Designing a minibinder against a TonB family protein from Altericroceibacterium

The surface covered by the binder consisted of a β-strand and a neighboring α-helix on the target, a TonB family protein from Altericroceibacterium. Both elements carried a mixture of charged and nonpolar side chains.

The target sequence, which may represent one domain of the protein, was: MPIAAPIAPAITNAPAVKVATPPSDGVAAPITPPDFSAGQLNNPGPAYPYKSRKAHEQGVVLLKVLVSTDGRAKTLQIQESSGFGRLDREAMKTVRKWRFVPASQAGKPREAWVLVPVTFSLG

The starting design, a minibinder of 93 residues, was: QDDSGELVALIQTDIDGVDVFLDLRREGDRARLVVVADLRNATVAEARRAADEALEQLAAQFPNYRLGPASSMEERDRKLTLIYEGRELPLPQ

Structure prediction before any mutation:
């Protein structure tokens, strides 16, 4: 039964694994997750690495990003590799520069994780 | 030259203002971890502490990997790079 799953680095202020319970975390309000897609953020997609294009490397990099209260990427971790190191690194390089709307709880910004898919397609 | 092997983890994190990058890979039963801590705003001692803390976090996340002590430590181009060698342990049934 014990299977070690890949786990993001230590999560600060992330909600605990939820159990059907009365309010926890010391605050009852739900957490609104971070947002990377709002139009005002103007987050550019990645450049396609030349060697990856030449080698026809394609795929999706799924990043797990810890978003700080000021809307920046504090920790980025590959949740799921595209299968190609150049694509994985380019996705990480790109997303670390993005801006985010931070998570919020009861009107206050909070650090929280968000999953960010980054697609590389030739086509 | 850290492209060889199957990627297990790729992490970029900030520990006390020090950017730390971790690249854990495997080939067969062997594992190799490269840790790079940025020196642009940190002393070597501060970067080493940040790298050690990042390693502890990674080790807690990947308990099926056993890494030995650093096999290499190099300061170059305002980065501190540490390399660890190890093995993937078999999981119970």
């Amino acid at each position: 039964m014990p299977i070690a799953a890949p786990i993001a680095p230590a999560i600060t202020n992330a909600p605990a694994v939820k159990v059907a319970t009365p309010p926890s975390d010391g605050v009852a309000a739900p957490i609104t997750p971070p947002d990377f897609s709002a139009g005002q953020l103007n987050n550019p997609g990645p450049a396609y690495p030349y060697k990856s294009r030449k080698a026809h490397e394609q795929g999706v990099v799924l990043l797990k990003v810890l978003v700080s209260t000021d809307g920046r990427a504090k920790t980025l971790q590959i949740q799921e590799s595209s299968g190609f190191g150049r694509l994985d690194r380019e996705a990480m390089k790109t997303v670390r520069k993005w801006r985010f709307v931070p998570a919020s709880q009861a009107g206050k910004p909070r650090e929280a994780w968000v999953l960010v898919p980054v697609t590389f397609s030739l086509g | 030259q850290d492209d060889s092997g199957e990627l297990v983890a790729l992490i970029q994190t900030d520990i006390d203002g020090v950017d730390v990058f971790l690249d854990l890979r495997r080939e067969g039963d062997r594992a190799r971890l490269v840790v790079v801590a940025d020196l642009r705003n940190a002393t070597v001692a501060e970067a080493r502490r940040a790298a050690d803390e990042a390693l502890e976090q990674l080790a807690a996340q990947f308990p099926n990997y056993r890494l030995g002590p650093a096999s290499s430590m190099e300061e170059r181009d305002r980065k501190l790079t540490l390399i660890y060698e190890g093995r993937e342990l078999p999981l119970p049934q």

All structures and binding outcomes described here were predicted from modeled complexes of target and binder, and none was measured. The target strand included Lys74 to Ile78, and the helix presented Asp88, Arg89, Met92, Lys93 and Arg96. Each variant was made from the running best and compared with it, beginning with the starting design, which could not be placed reliably on the target.

Applied to the starting design, I11V was predicted to be binding-neutral. Val11, in the binder's first strand, rested against target Gln77, but the starting design offered no dependable contacts for comparison. Trimming one carbon from this β-branched side chain brought no evident advantage, and Ile11 was retained.

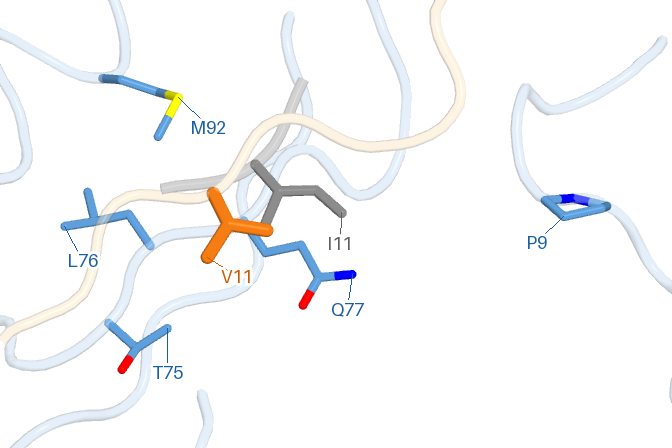
I11V is shown near target Pro9, Thr75, Leu76, Gln77 and Met92, with the old side chain gray, the new one orange and target residues blue. Each close-up shows one of several predicted models, with close polar atoms joined by dashes; the text counts only contacts that most of the models share.

Relative to the running best, Q12L was predicted to bind better. Whereas the glutamine design had no settled placement, Leu12 formed a backbone hydrogen bond with target Leu76 and lay against Leu76 and Arg96. A nonpolar side chain probably suited this spot between the target's leucine and the hydrocarbon stem of its arginine. The substitution was carried forward.

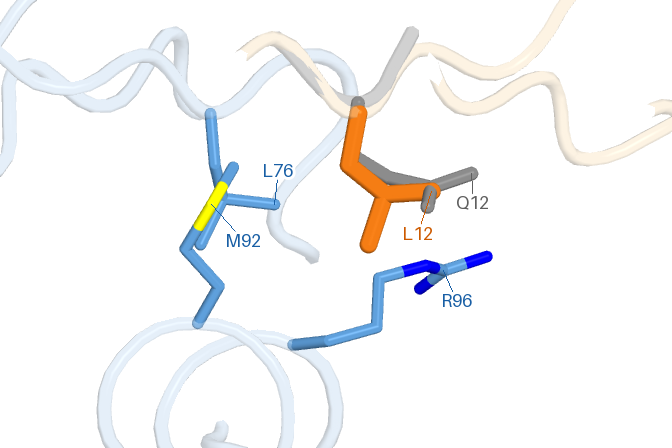
Q12L is shown with target Leu76, Met92 and Arg96.

In the models, the L10I variant seemed to bind less strongly than the running best. Like leucine, Ile10 in the first strand made a backbone hydrogen bond with target Ile78 and touched Ile78 and Met92. However, the binder shifted, and its Leu12 lost its packing against target Leu76. Branching close to the backbone may have spoiled the fit, outweighing any relief from separating binder Arg25 and the similarly charged target Arg89. Leu10 was kept.

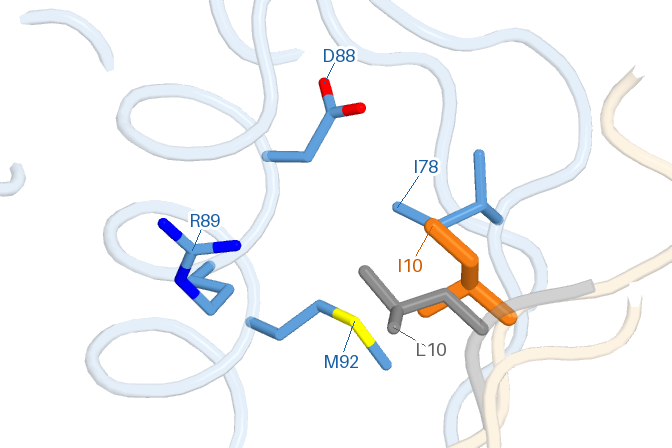
L10I is shown with target Ile78, Asp88, Arg89 and Met92.

The predicted effect of D14T was a large reduction in target engagement. Asp14, farther along the first strand, had formed a backbone hydrogen bond with target Lys74, whereas the threonine variant had no reliable placement and was discarded. Since threonine offers the same backbone groups, the loss probably arose from the side chain's charge or shape.

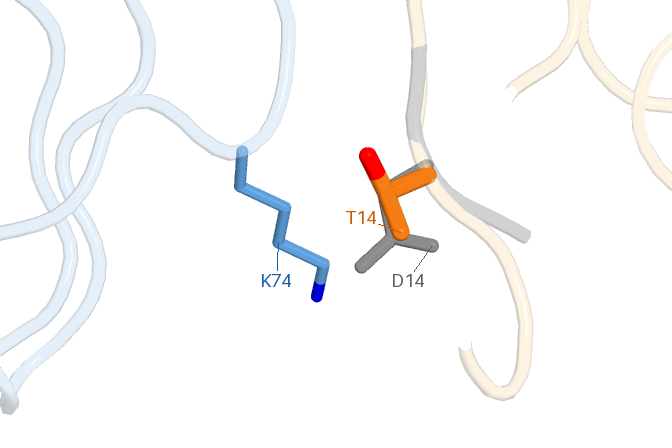
D14T is shown with target Lys74.

Applied to the running best, G28D favored predicted binding and was carried forward. Neither residue at this binder loop position made lasting contact with the target, so the contacts did not explain the gain.

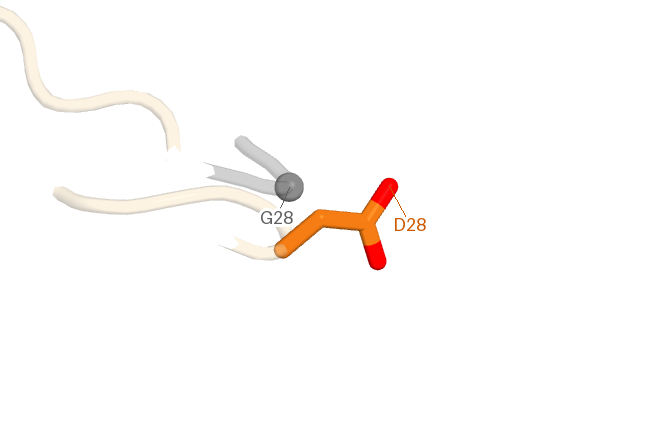
G28D is shown, with no target residue close enough to draw.

Relative to the new running best, D2L was expected to bind worse and was not kept. Asp2, in a loop near the binder's amino terminus, had no persistent target contact, and Leu2 only grazed target Gly85. So slight a contact may not have compensated for replacing a charge with an exposed nonpolar group.

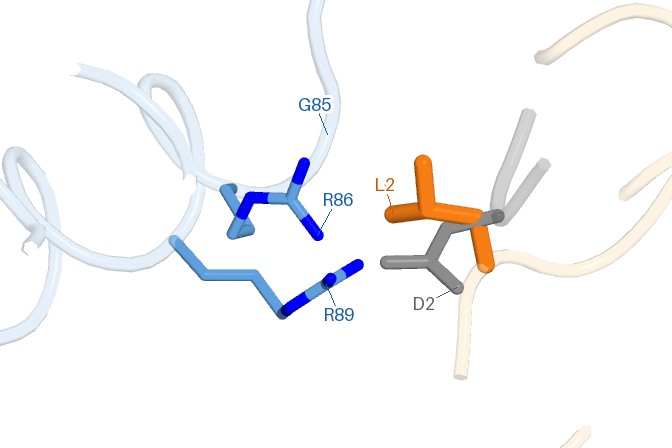
D2L is shown with target Gly85, Arg86 and Arg89.

The modeled D3A variant appeared to bind far less strongly than the running best and was set aside. Neither Asp3 nor Ala3, in the same binder loop, touched the target consistently, leaving the large loss unexplained by contacts.

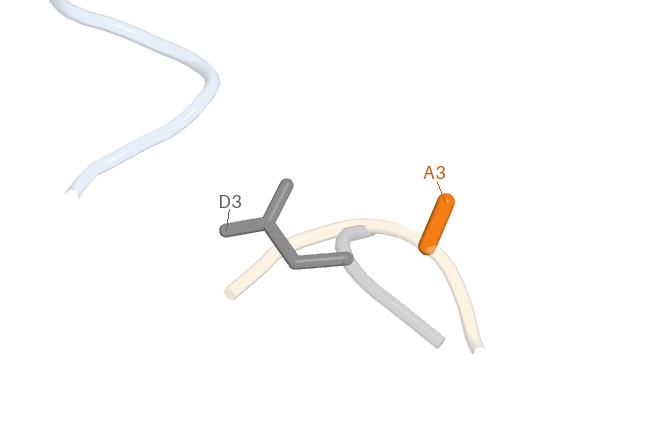
D3A is shown with the old binder laid onto the new pose and no target residue close enough to draw.

With D3R, computed target engagement fell far below that of the running best. Although Asp3 had no stable contact to lose, the arginine variant could no longer be positioned reliably. Both removing and reversing this charge had now been costly, suggesting a longer-range attraction to the target's basic residues. Asp3 stayed.

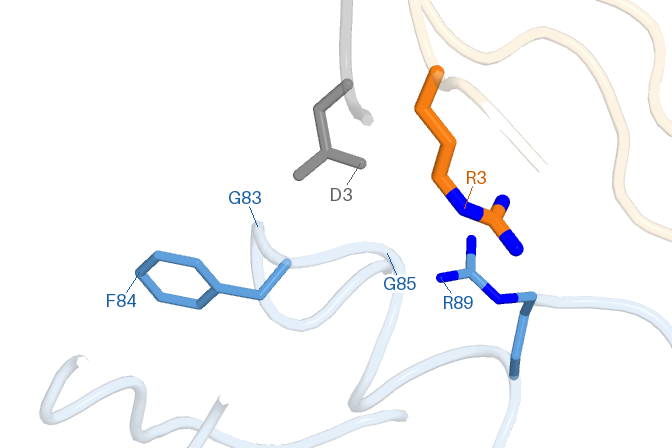
D3R is shown with target Gly83, Phe84, Gly85 and Arg89.

Applied to the running best, D14S strongly disfavored predicted binding. The arrangement that joined the backbones of binder Asp14 and target Lys74 again gave way to an uncertain placement. Because serine is unbranched, threonine's branching could not account for both losses. The missing carboxylate, near a positively charged lysine, was the likelier cause, and Asp14 was retained.

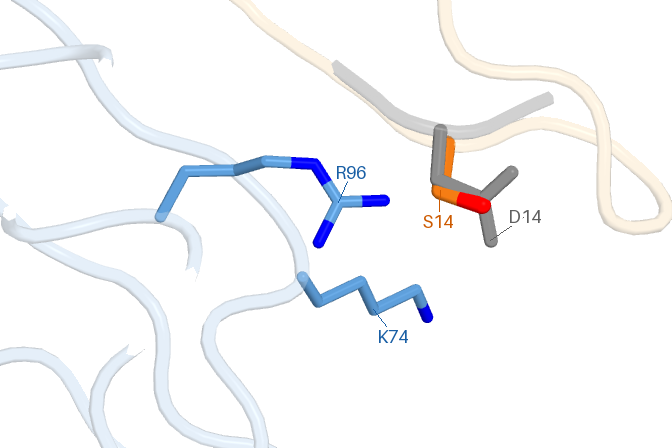
D14S is shown with target Lys74 and Arg96.

Relative to the running best, F21W+K79E+L91A was predicted to bind far better. In the binder's second strand, Phe21 had touched target Arg89, whereas Trp21 spread across Arg89, Met92 and Lys93. Binder Leu10 also gained contact with target Arg89. Binder positions 79, in the sixth strand, and 91, in a loop, made no sustained target contact before or after. The larger indole ring plausibly helped by covering more of the helix, but no variant separated its contribution from the others. All three substitutions were carried forward.

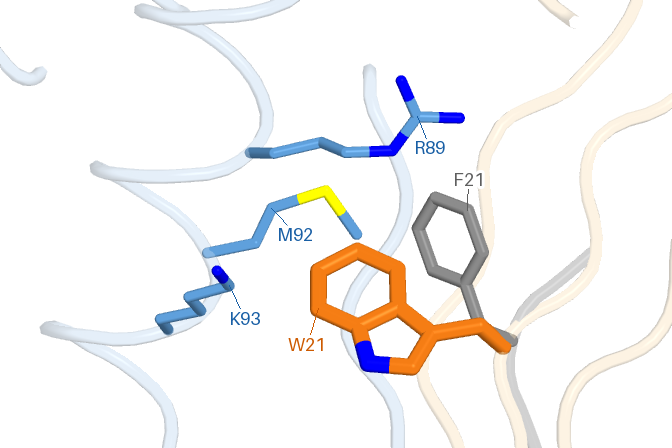
F21W is shown with target Arg89, Met92 and Lys93.

The L12K variant seemed, by computation, to bind far less strongly than the running best. Leu12 had by then nestled among target Leu76, Met92 and Arg96 while keeping its backbone hydrogen bond, but lysine left no dependable binding arrangement. A positive charge was probably ill suited to a nonpolar patch beside an arginine. Together with the earlier glutamine result, this argued for a hydrophobic side chain, and Leu12 remained.

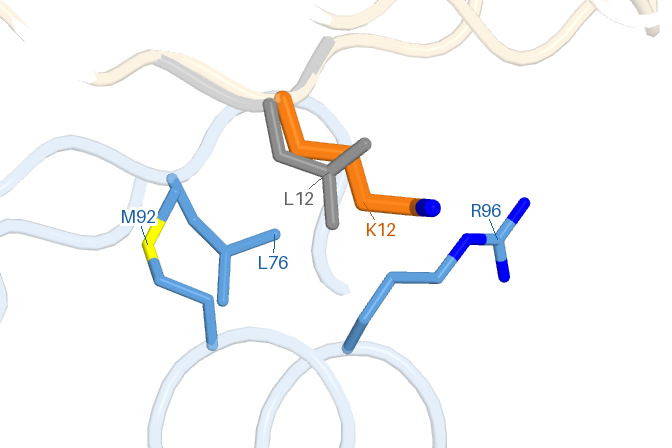
L12K is shown with target Leu76, Met92 and Arg96.

The effect of L10H on predicted target engagement was a large reduction, and the variant was dropped. His10 preserved the backbone hydrogen bond to target Ile78 and the contacts with Ile78 and Met92, but no longer lay against Arg89. The salt bridge from binder Asp23 to that arginine also disappeared. The polar ring may have disturbed Arg89 while matching its nonpolar neighbors less well than leucine had.

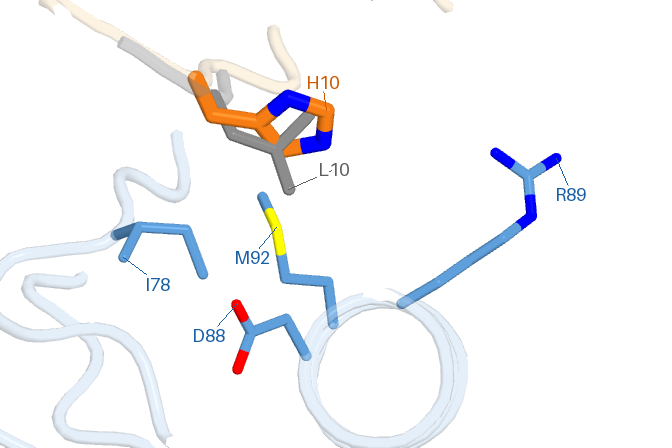
L10H is shown with target Ile78, Asp88, Arg89 and Met92.

Applied to the running best, Q61E was binding-neutral in the prediction. Both Gln61 and Glu61, in the binder's first helix, hydrogen-bonded to target Gln77. The two side chains are similar in size and both can accept a hydrogen bond, which probably made them interchangeable here. Gln61 was kept.

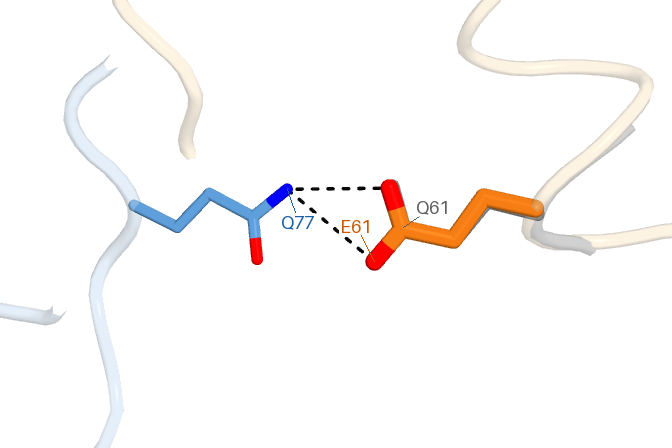
Q61E is shown with target Gln77.

Relative to the running best, R87E was expected to bind about the same and was not adopted. Neither residue at this position in the binder's sixth strand maintained contact with the target. The result suggested that making the binder more negative did not help everywhere.

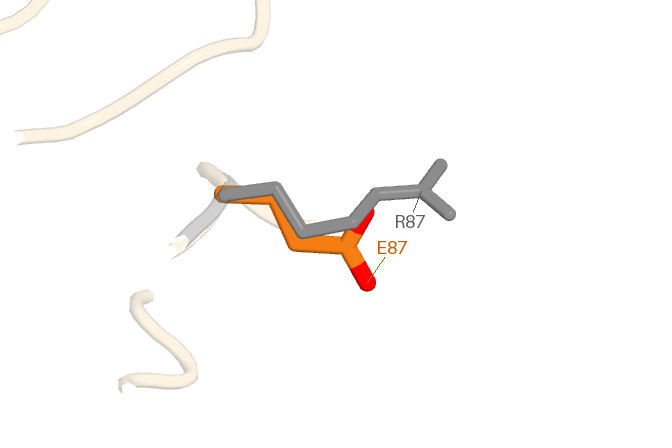
R87E is shown, with no target residue close enough to draw.

The modeled V18I variant appeared to bind about as strongly as the running best. This conservative substitution in the binder's second strand neither removed nor created a lasting target contact, and Val18 stayed.

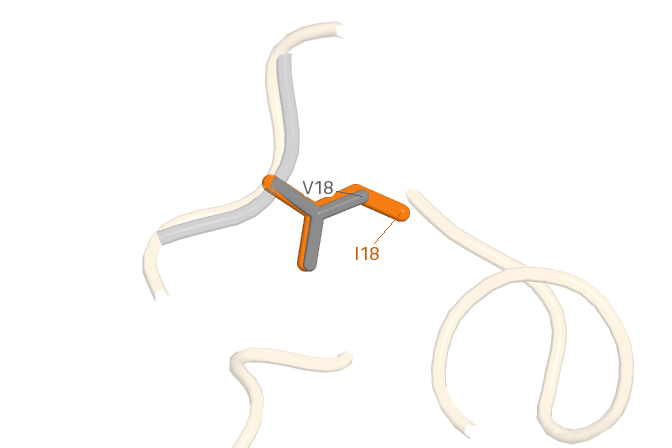
V18I is shown, with no target residue close enough to draw.

With L10Y, predicted target engagement was reduced relative to the running best. Tyr10 kept the backbone hydrogen bond to target Ile78 and the contacts with Ile78 and Arg89, but touched Asp88 in place of Met92. The binder shifted, and its Asp23 lost the salt bridge to target Arg89. Leu10 was retained. Since isoleucine, histidine and tyrosine had all fared worse, the site seemed to select for leucine's shape as well as its nonpolar character.

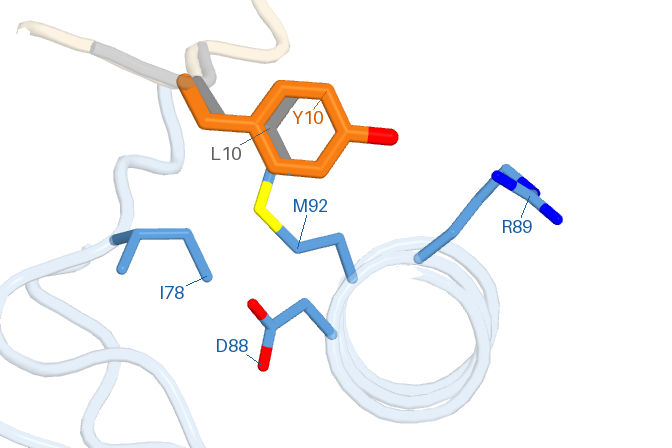
L10Y is shown with target Ile78, Asp88, Arg89 and Met92.

The best design overall carried Q12L+F21W+G28D+K79E+L91A. Its interface was modeled with confidence, and it was predicted to bind far better than the starting design.

Its sequence was: QDDSGELVALILTDIDGVDVWLDLRREDDRARLVVVADLRNATVAEARRAADEALEQLAAQFPNYRLGPASSMEERDRELTLIYEGRELPAPQ

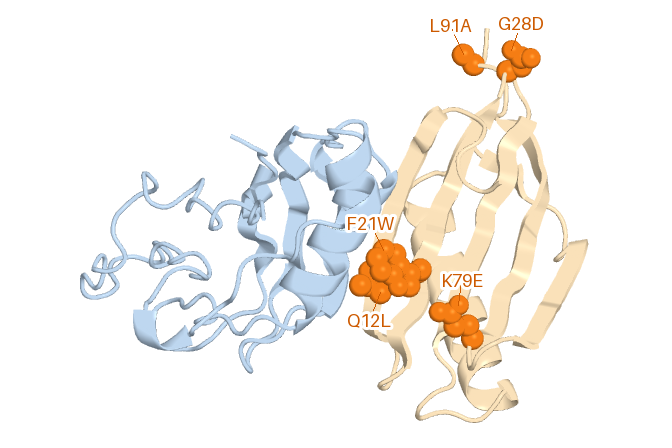
The whole final complex is shown with the target pale blue, the binder pale orange and the side chains that differ from the start as orange spheres.

The predictions favored a binder that paired its first strand with the target's strand, through backbone hydrogen bonds from Leu10, Leu12 and Asp14 to target Ile78, Leu76 and Lys74, respectively. Leucines at binder positions 10 and 12 bridged the target's strand and helix around Met92, and aspartate was preferred at position 14. A broad aromatic side chain at position 21 covered the helix, although tryptophan was tested only alongside other substitutions.

Around this core, binder Asp19 and Asp23 formed salt bridges with target Arg96 and Arg89, respectively, and binder Thr13 hydrogen-bonded to target Thr75, though these positions were never varied. Target Gln77 accepted isoleucine or valine at binder position 11 and glutamine or glutamate at position 61. The predictions also favored aspartate at binder loop positions 2, 3 and 28, despite the lack of lasting contacts there. They disfavored polar or positive side chains at position 12, β-branched or aromatic ones at position 10, and small hydroxyl-bearing ones in place of Asp14.